Biochemist: The target is phosphohistidine phosphatase from Corynebacterium: MTHRLVIMRHAKSSWKEPLPDHQRPLNKRGRRDGRAAGEWLAAHVGTVDRVLSSTSTRTRLTWERVEAGGGSAAQVTFHDALYGGSTEDFLRLLHTLPESVGTALVLAHWPGVEEAVRELAPRDDNPGWTGIDTKFPTSAIALLDVPGTWADLTPGGARLLDYVVPRG

The starting nanobody, numbered sequentially, is: QVQLVESGGGLVQPGGRLRLSCAASGFLISNFNLQWYRQSPGTERELVAAIESTGDELDYGDSVKGRFTISRDNAKTTVYLEMNSLKPEDTATYYCSASSVFSVYWGRGTQVTVSS

This is the structural model for those sequences.
Amino acid sequence: MTHRLVIMRHAKSSWKEPLPDHQRPLNKRGRRDGRAAGEWLAAHVGTVDRVLSSTSTRTRLTWERVEAGGGSAAQVTFHDALYGGSTEDFLRLLHTLPESVGTALVLAHWPGVEEAVRELAPRDDNPGWTGIDTKFPTSAIALLDVPGTWADLTPGGARLLDYVVPRG
Amino acid sequence: QVQLVESGGGLVQPGGRLRLSCAASGFLISNFNLQWYRQSPGTERELVAAIESTGDELDYGDSVKGRFTISRDNAKTTVYLEMNSLKPEDTATYYCSASSVFSVYWGRGTQVTVSS
Repeated sequence: MTHRLVIMRHAKSSWKEPLPDHQRPLNKRGRRDGRAAGEWLAAHVGTVDRVLSSTSTRTRLTWERVEAGGGSAAQVTFHDALYGGSTEDFLRLLHTLPESVGTALVLAHWPGVEEAVRELAPRDDNPGWTGIDTKFPTSAIALLDVPGTWADLTPGGARLLDYVVPRG
Repeated sequence: QVQLVESGGGLVQPGGRLRLSCAASGFLISNFNLQWYRQSPGTERELVAAIESTGDELDYGDSVKGRFTISRDNAKTTVYLEMNSLKPEDTATYYCSASSVFSVYWGRGTQVTVSS
């Protein structure tokens, strides 16, 4: 059984209020881009079986905007380990997923999201690598193929299918 | 004890320039987002510039884009605001701010007055 993994960076956050970083909300651009990301996910991925989000305000609000754009998930859970998490933190969570989860989405932060894509997927001829090498900005989405089980996912065990930077 | 102290404010003519500094003591700034805000009497505080701890994202208020530059020197525990092409509407008290995962620190502010 093959699986799909979506790795997404949260949408643009606000500096309007002087808040602790964990509590920063989205700005106006981030709200539009989050909606645009939702439109893309609805059109190209469909319903996500499981969303694994960091606990920060901006990732929570990003998912709300994704929903506003038509994105959907069967279950959304929130994890402190994804706030500034490494590839190892991502894998620890992904290894817990039931194999019935066909598509999982990790919603987290830079640089961890970019590092996870680079570590999980070997470089190949996919044109998305040019985009990743240029920048992994807010709202960026990398779609990976995971040909094995979630339990056996290791670095190098995925393949890049697409990379997009939705803008609203 | 955590402290942020701004300096470099003063009176300047329109079209002039100033450099503000904010020295941090009692903590290392490498893990902090750093910001400049400003406020005139009777107005709401507004963002001037922000720089994330990683240096990845910079942001500027719309009225200062292209004229002001934020930078940080982690070794000197200092954040800077370079202000060019100053206008009378830039007159305000300028505040330095540092934010981490759970904390926000403020300076006491420095006055910038742009007047002929």

Structural biologist: All structures and outcomes here are computed, with each effect inferred by comparing predicted interfaces rather than measured.

Biochemist: What does N33Y/S99I do to the nanobody?

Structural biologist: It is predicted to bind far worse. N33 in CDR1 rests against the target's W15 and hydrogen-bonds to its D21, while S99 in CDR3 only grazes W15 and L19. The variant has no reliable placement, so crowding by the larger side chains is just a guess.

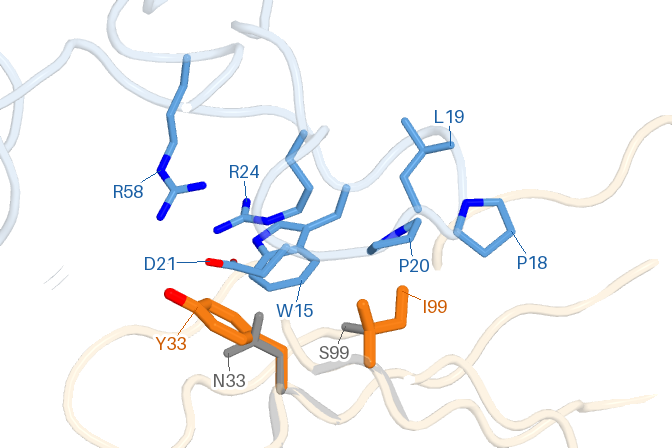
N33Y/S99I is laid onto the earlier pose near target W15, D21 and R24, with old side chains gray, new ones orange and target residues blue. In every panel, a dashed line is a polar contact in that particular model; only those that persist from model to model count as bonds in the text.

Biochemist: And S100G/V104L, both in CDR3?

Structural biologist: The predicted effect is positive, and this becomes the parent for further swaps. G100 keeps the backbone hydrogen bond to target D21, and L104 covers the same target P18, L19 and P20 as valine. Leucine may fill that nonpolar patch more fully, but the contacts single out neither swap.

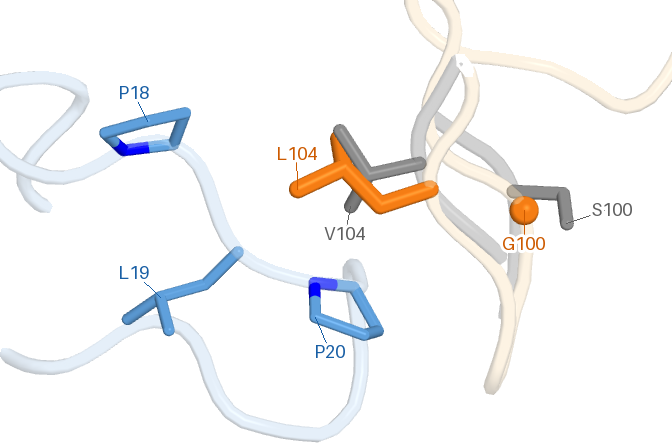
S100G/V104L is shown with target P18, L19 and P20.

Biochemist: What about E57N/S103N?

Structural biologist: It is inferior to the parent by the score. E57 in CDR2 gives up a salt bridge to target K12, and the binder's D56 loses its bridge to target R9. Position 103 in CDR3 only brushes target P20 either way, so the lost charge pairs are the likelier cause.

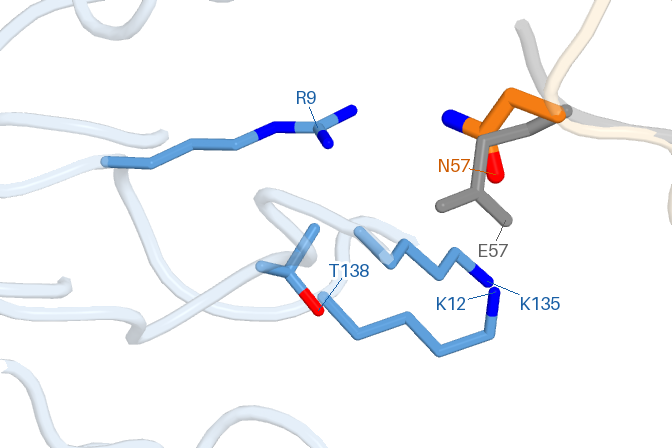
E57N is shown with target R9 and K12.

Biochemist: How does N33F/F102S fare?

Structural biologist: It is predicted to bind much worse. F33 lies against target W15, D21 and R24 but cannot donate asparagine's hydrogen bond, and the binder's E52 loses its salt bridge to R24. In CDR3, S102 gives up the ring's contact with target H22. A new hydrogen bond from binder S99 to the target's L19 backbone evidently doesn't compensate.

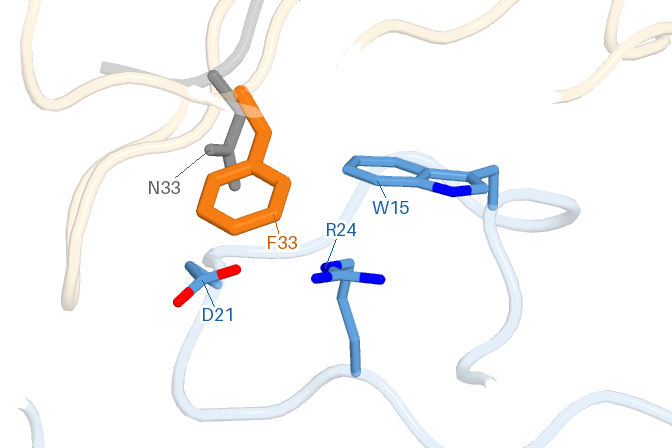
N33F is shown with target W15, D21 and R24.

Biochemist: Next is E52L/D56T, in CDR2.

Structural biologist: The predicted effect is negative. L52 still touches target W15 but cannot pair with R24, while T56 loses the bridge to target R9 and most contact with W110. Both swaps remove an acid facing an arginine, so either could be responsible.

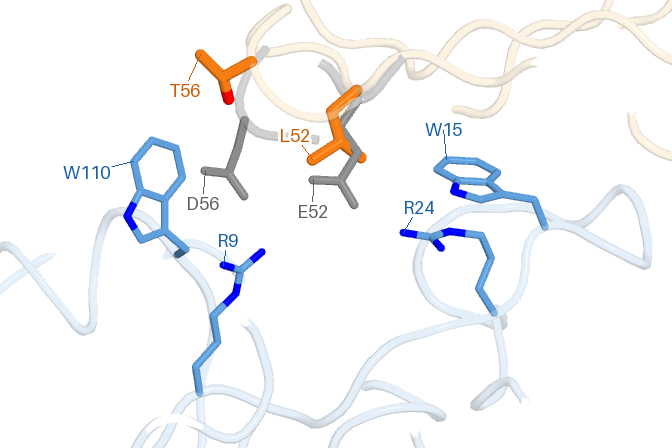
E52L/D56T is shown with target R9, W15, R24 and W110.

Biochemist: What comes of G55T/V101T?

Structural biologist: It is superior by the score and becomes the parent. T55 in CDR2 gains a contact with target W110, which the binder's T54 and D56 relinquish. T101 in CDR3 keeps valine's backbone bond to target H22 and its packing with H22 and Y83. Meanwhile D56 loses its bridge to R9, and binder E52 sits near the like-charged target D21, so the contacts don't fully explain the gain.

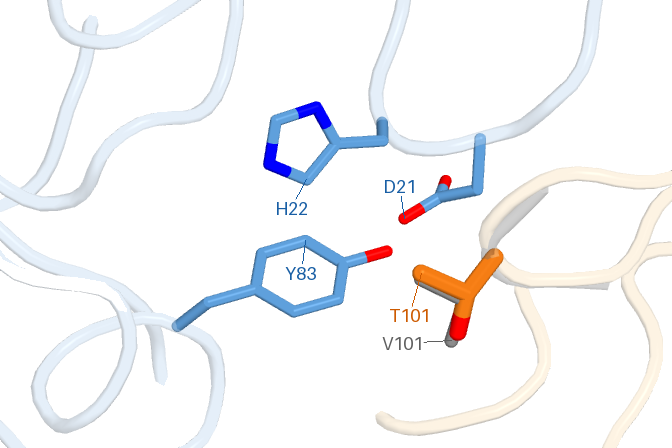
V101T is shown with target D21, H22 and Y83.

Biochemist: And E52D/S103V on that parent?

Structural biologist: The predicted effect is about neutral, so the parent stays. The shorter D52 still reaches target W15 and R24 and avoids the close approach to D21, though binder E57 loses a bridge to R9. V103, like serine, hardly meets target P20.

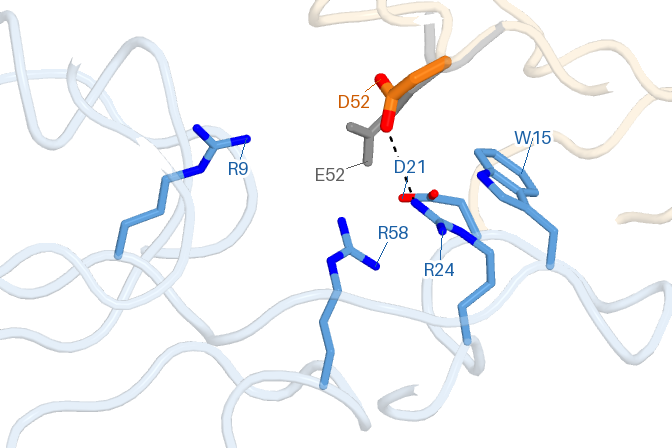
E52D is shown with target W15, D21 and R24.

Biochemist: What about E52F/S103V?

Structural biologist: That is far inferior by the score. F52 lies against target W15 and R24 but forms no salt bridge, and V103 remains peripheral. The previous trial also had V103, which isolates the difference to position 52: an aromatic ring appears a poor substitute for an acid there.

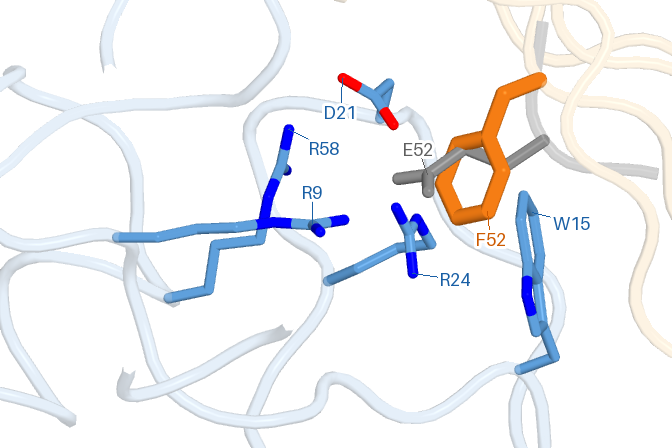
E52F is shown with target W15, D21 and R24.

Biochemist: How does N33T/G100S compare?

Structural biologist: It is predicted to bind far worse. The parent's N33 and G100 both hydrogen-bond to target D21, but the variant has no dependable pose to compare. Serine at 100 made its backbone bond in the starting design, so suspicion falls on T33, perhaps too short to replace asparagine.

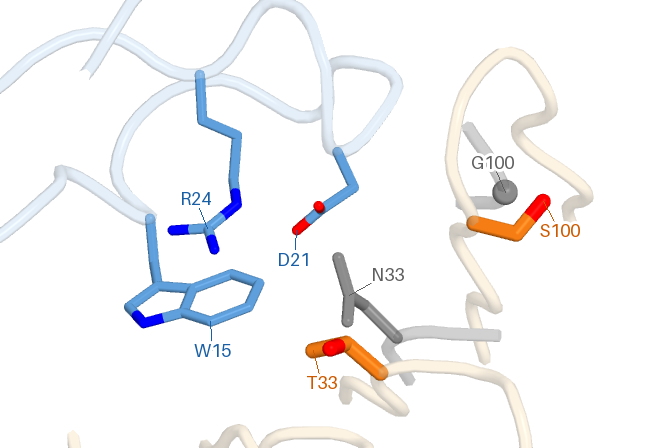
N33T/G100S is shown with target W15, D21 and R24.

Biochemist: And E52D/D56G?

Structural biologist: By the score it is about level with the parent, which stays. D52 again preserves the W15 contact and the R24 bridge. D56 has no stable target contact in this parent, nor does glycine, so that acid now seems dispensable.

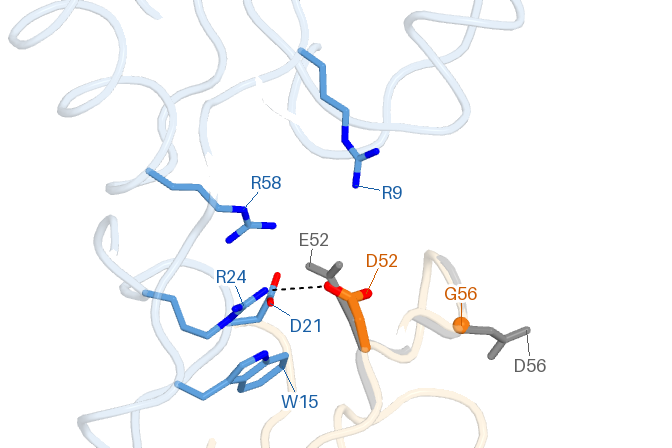
E52D/D56G is shown with target R9, W15 and R24.

Biochemist: What does T101S/S103P do?

Structural biologist: It is predicted to bind about as well, and isn't kept. S101 stops packing against target H22 but retains the backbone bond and the Y83 contact, adding hydrogen bonds to Y83 and the D21 backbone. P103 only skims target P20, and binder E57 loses its R9 bridge. Gains and losses may cancel.

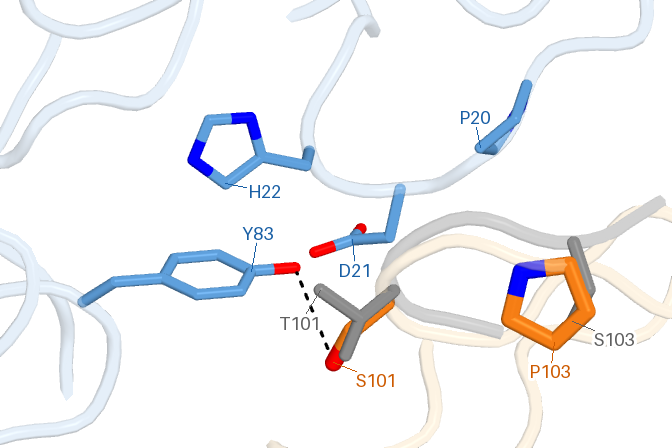
T101S/S103P is shown with target P20, D21, H22 and Y83.

Biochemist: Then A50L/T101Y?

Structural biologist: The predicted effect is negative. L50 in CDR2 touches target W15 as alanine does, while Y101 gains a backbone bond to target D21 but stops packing against H22. Binder E52 and E57 lose their bridges to R24 and R9, despite new contacts from binder E44 to target K16 and F102 to Y83. The added bulk may shift the fit.

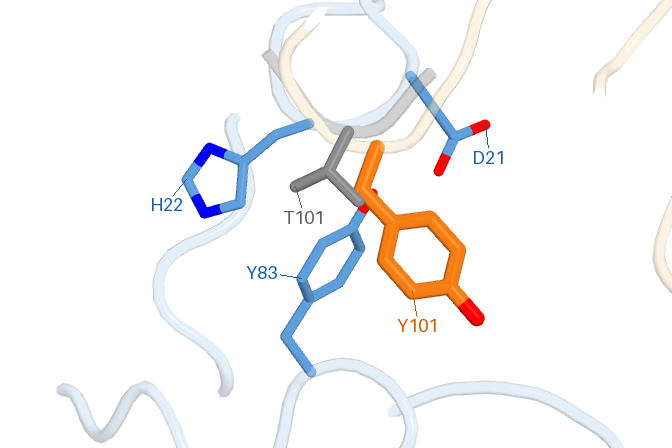
T101Y is shown with target D21, H22 and Y83.

Biochemist: And T101Y/L104Y?

Structural biologist: It is predicted to bind worse. Y101 again trades H22 packing for a backbone bond to D21, and Y104 covers the same target P18, L19 and P20 as leucine. The contacts change too little to say which ring is responsible.

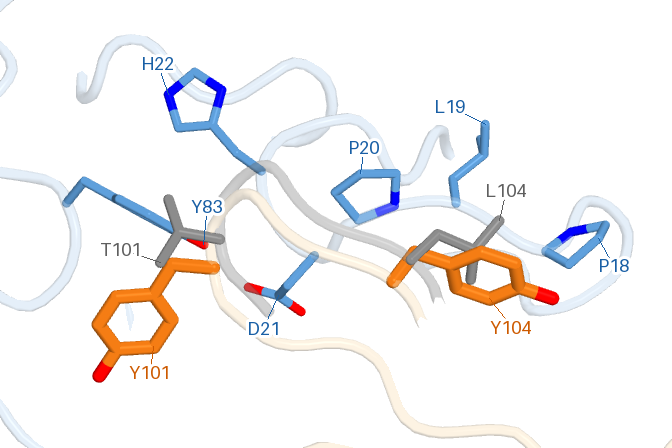
T101Y/L104Y is shown with target P18, L19, P20, H22 and Y83.

Biochemist: What happens with A50L/E52L?

Structural biologist: By the score it is much inferior. Both leucines touch target W15, but the bridge to R24 disappears, as do binder E57's bridge to R9 and binder D59's contact with W15. Extra hydrophobic bulk around that tryptophan apparently cannot replace the charge pairing.

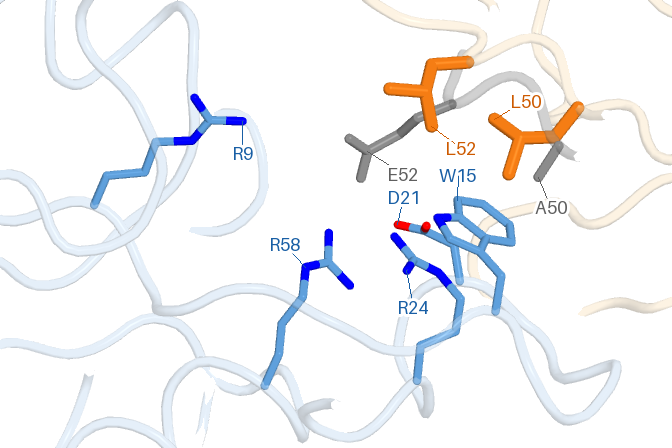
A50L/E52L is shown with target R9, W15 and R24.

Biochemist: How about E57Q/S103T?

Structural biologist: The predicted effect is negligible, and the parent stays. Q57 loses the bridge to target R9 and just grazes K12, while binder D59 gains a hydrogen bond to target W15. T103 stays marginal beside P20. The charge at 57 thus looks optional here, although the earlier E57N trial, on another parent and with D56's bridge also lost, fared worse.

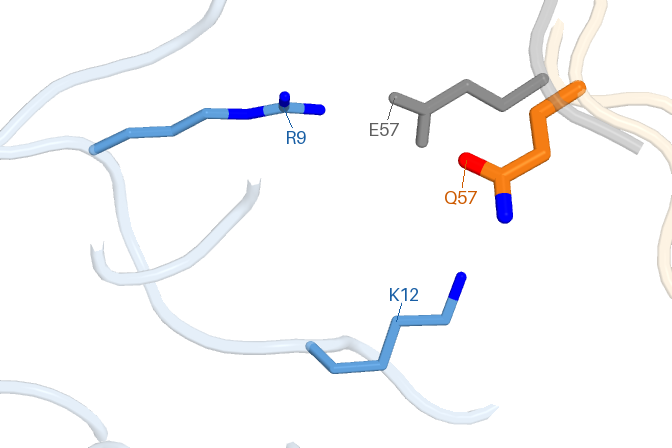
E57Q is shown with target R9 and K12.

Biochemist: And E52I/T101W?

Structural biologist: The predicted effect is strongly negative. I52 keeps the W15 contact without the R24 bridge. W101 holds backbone bonds to target D21 and H22 and spreads over Y83 and G84, but no longer packs against H22. The result fits the other losses of the acid at 52, though tryptophan may contribute.

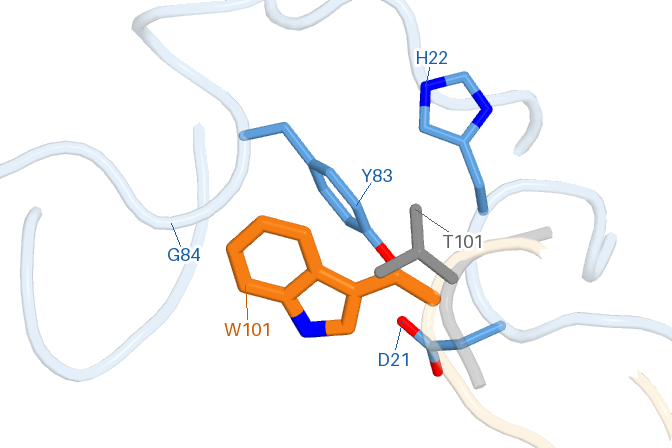
E52I/T101W is shown with target D21, H22, Y83 and G84.

Biochemist: Which design comes out best overall?

Structural biologist: The one carrying G55T/S100G/V101T/V104L, which has a confidently modelled interface and is predicted to bind far better than the start: QVQLVESGGGLVQPGGRLRLSCAASGFLISNFNLQWYRQSPGTERELVAAIESTTDELDYGDSVKGRFTISRDNAKTTVYLEMNSLKPEDTATYYCSASGTFSLYWGRGTQVTVSS

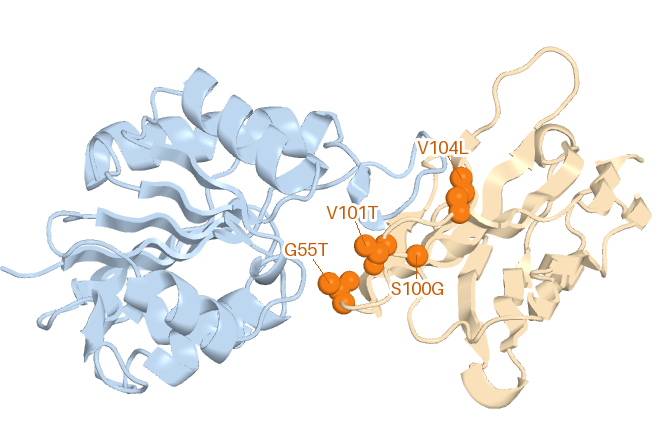
The final complex shows the target in pale blue and the binder in pale orange, with side chains that differ from the start as orange spheres.

Biochemist: So what does this target want from a binder?

Structural biologist: The predictions favor enclosing its W15 with binder N33, Q35, L47, A50, E52 and D59, while framework Y37, R45 and W106 meet its P18. Keep asparagine at 33 for target D21, and an acid, glutamate or aspartate, at 52 for target R24. Every variant replacing N33 or making 52 hydrophobic fares worse, though each includes a second swap.

In CDR3, they favor backbone bonds from 100 and 101 to target D21 and H22, with glycine at 100 and a small threonine or serine at 101. The best design also has F102 against H22, L104 over P18 to P20, and T55 from CDR2 against W110. Position 103 tolerates several side chains, and the acids at 56 and 57 seem individually expendable in that design. More tentatively, avoid leucine at 50 and large aromatics at 101 or 104.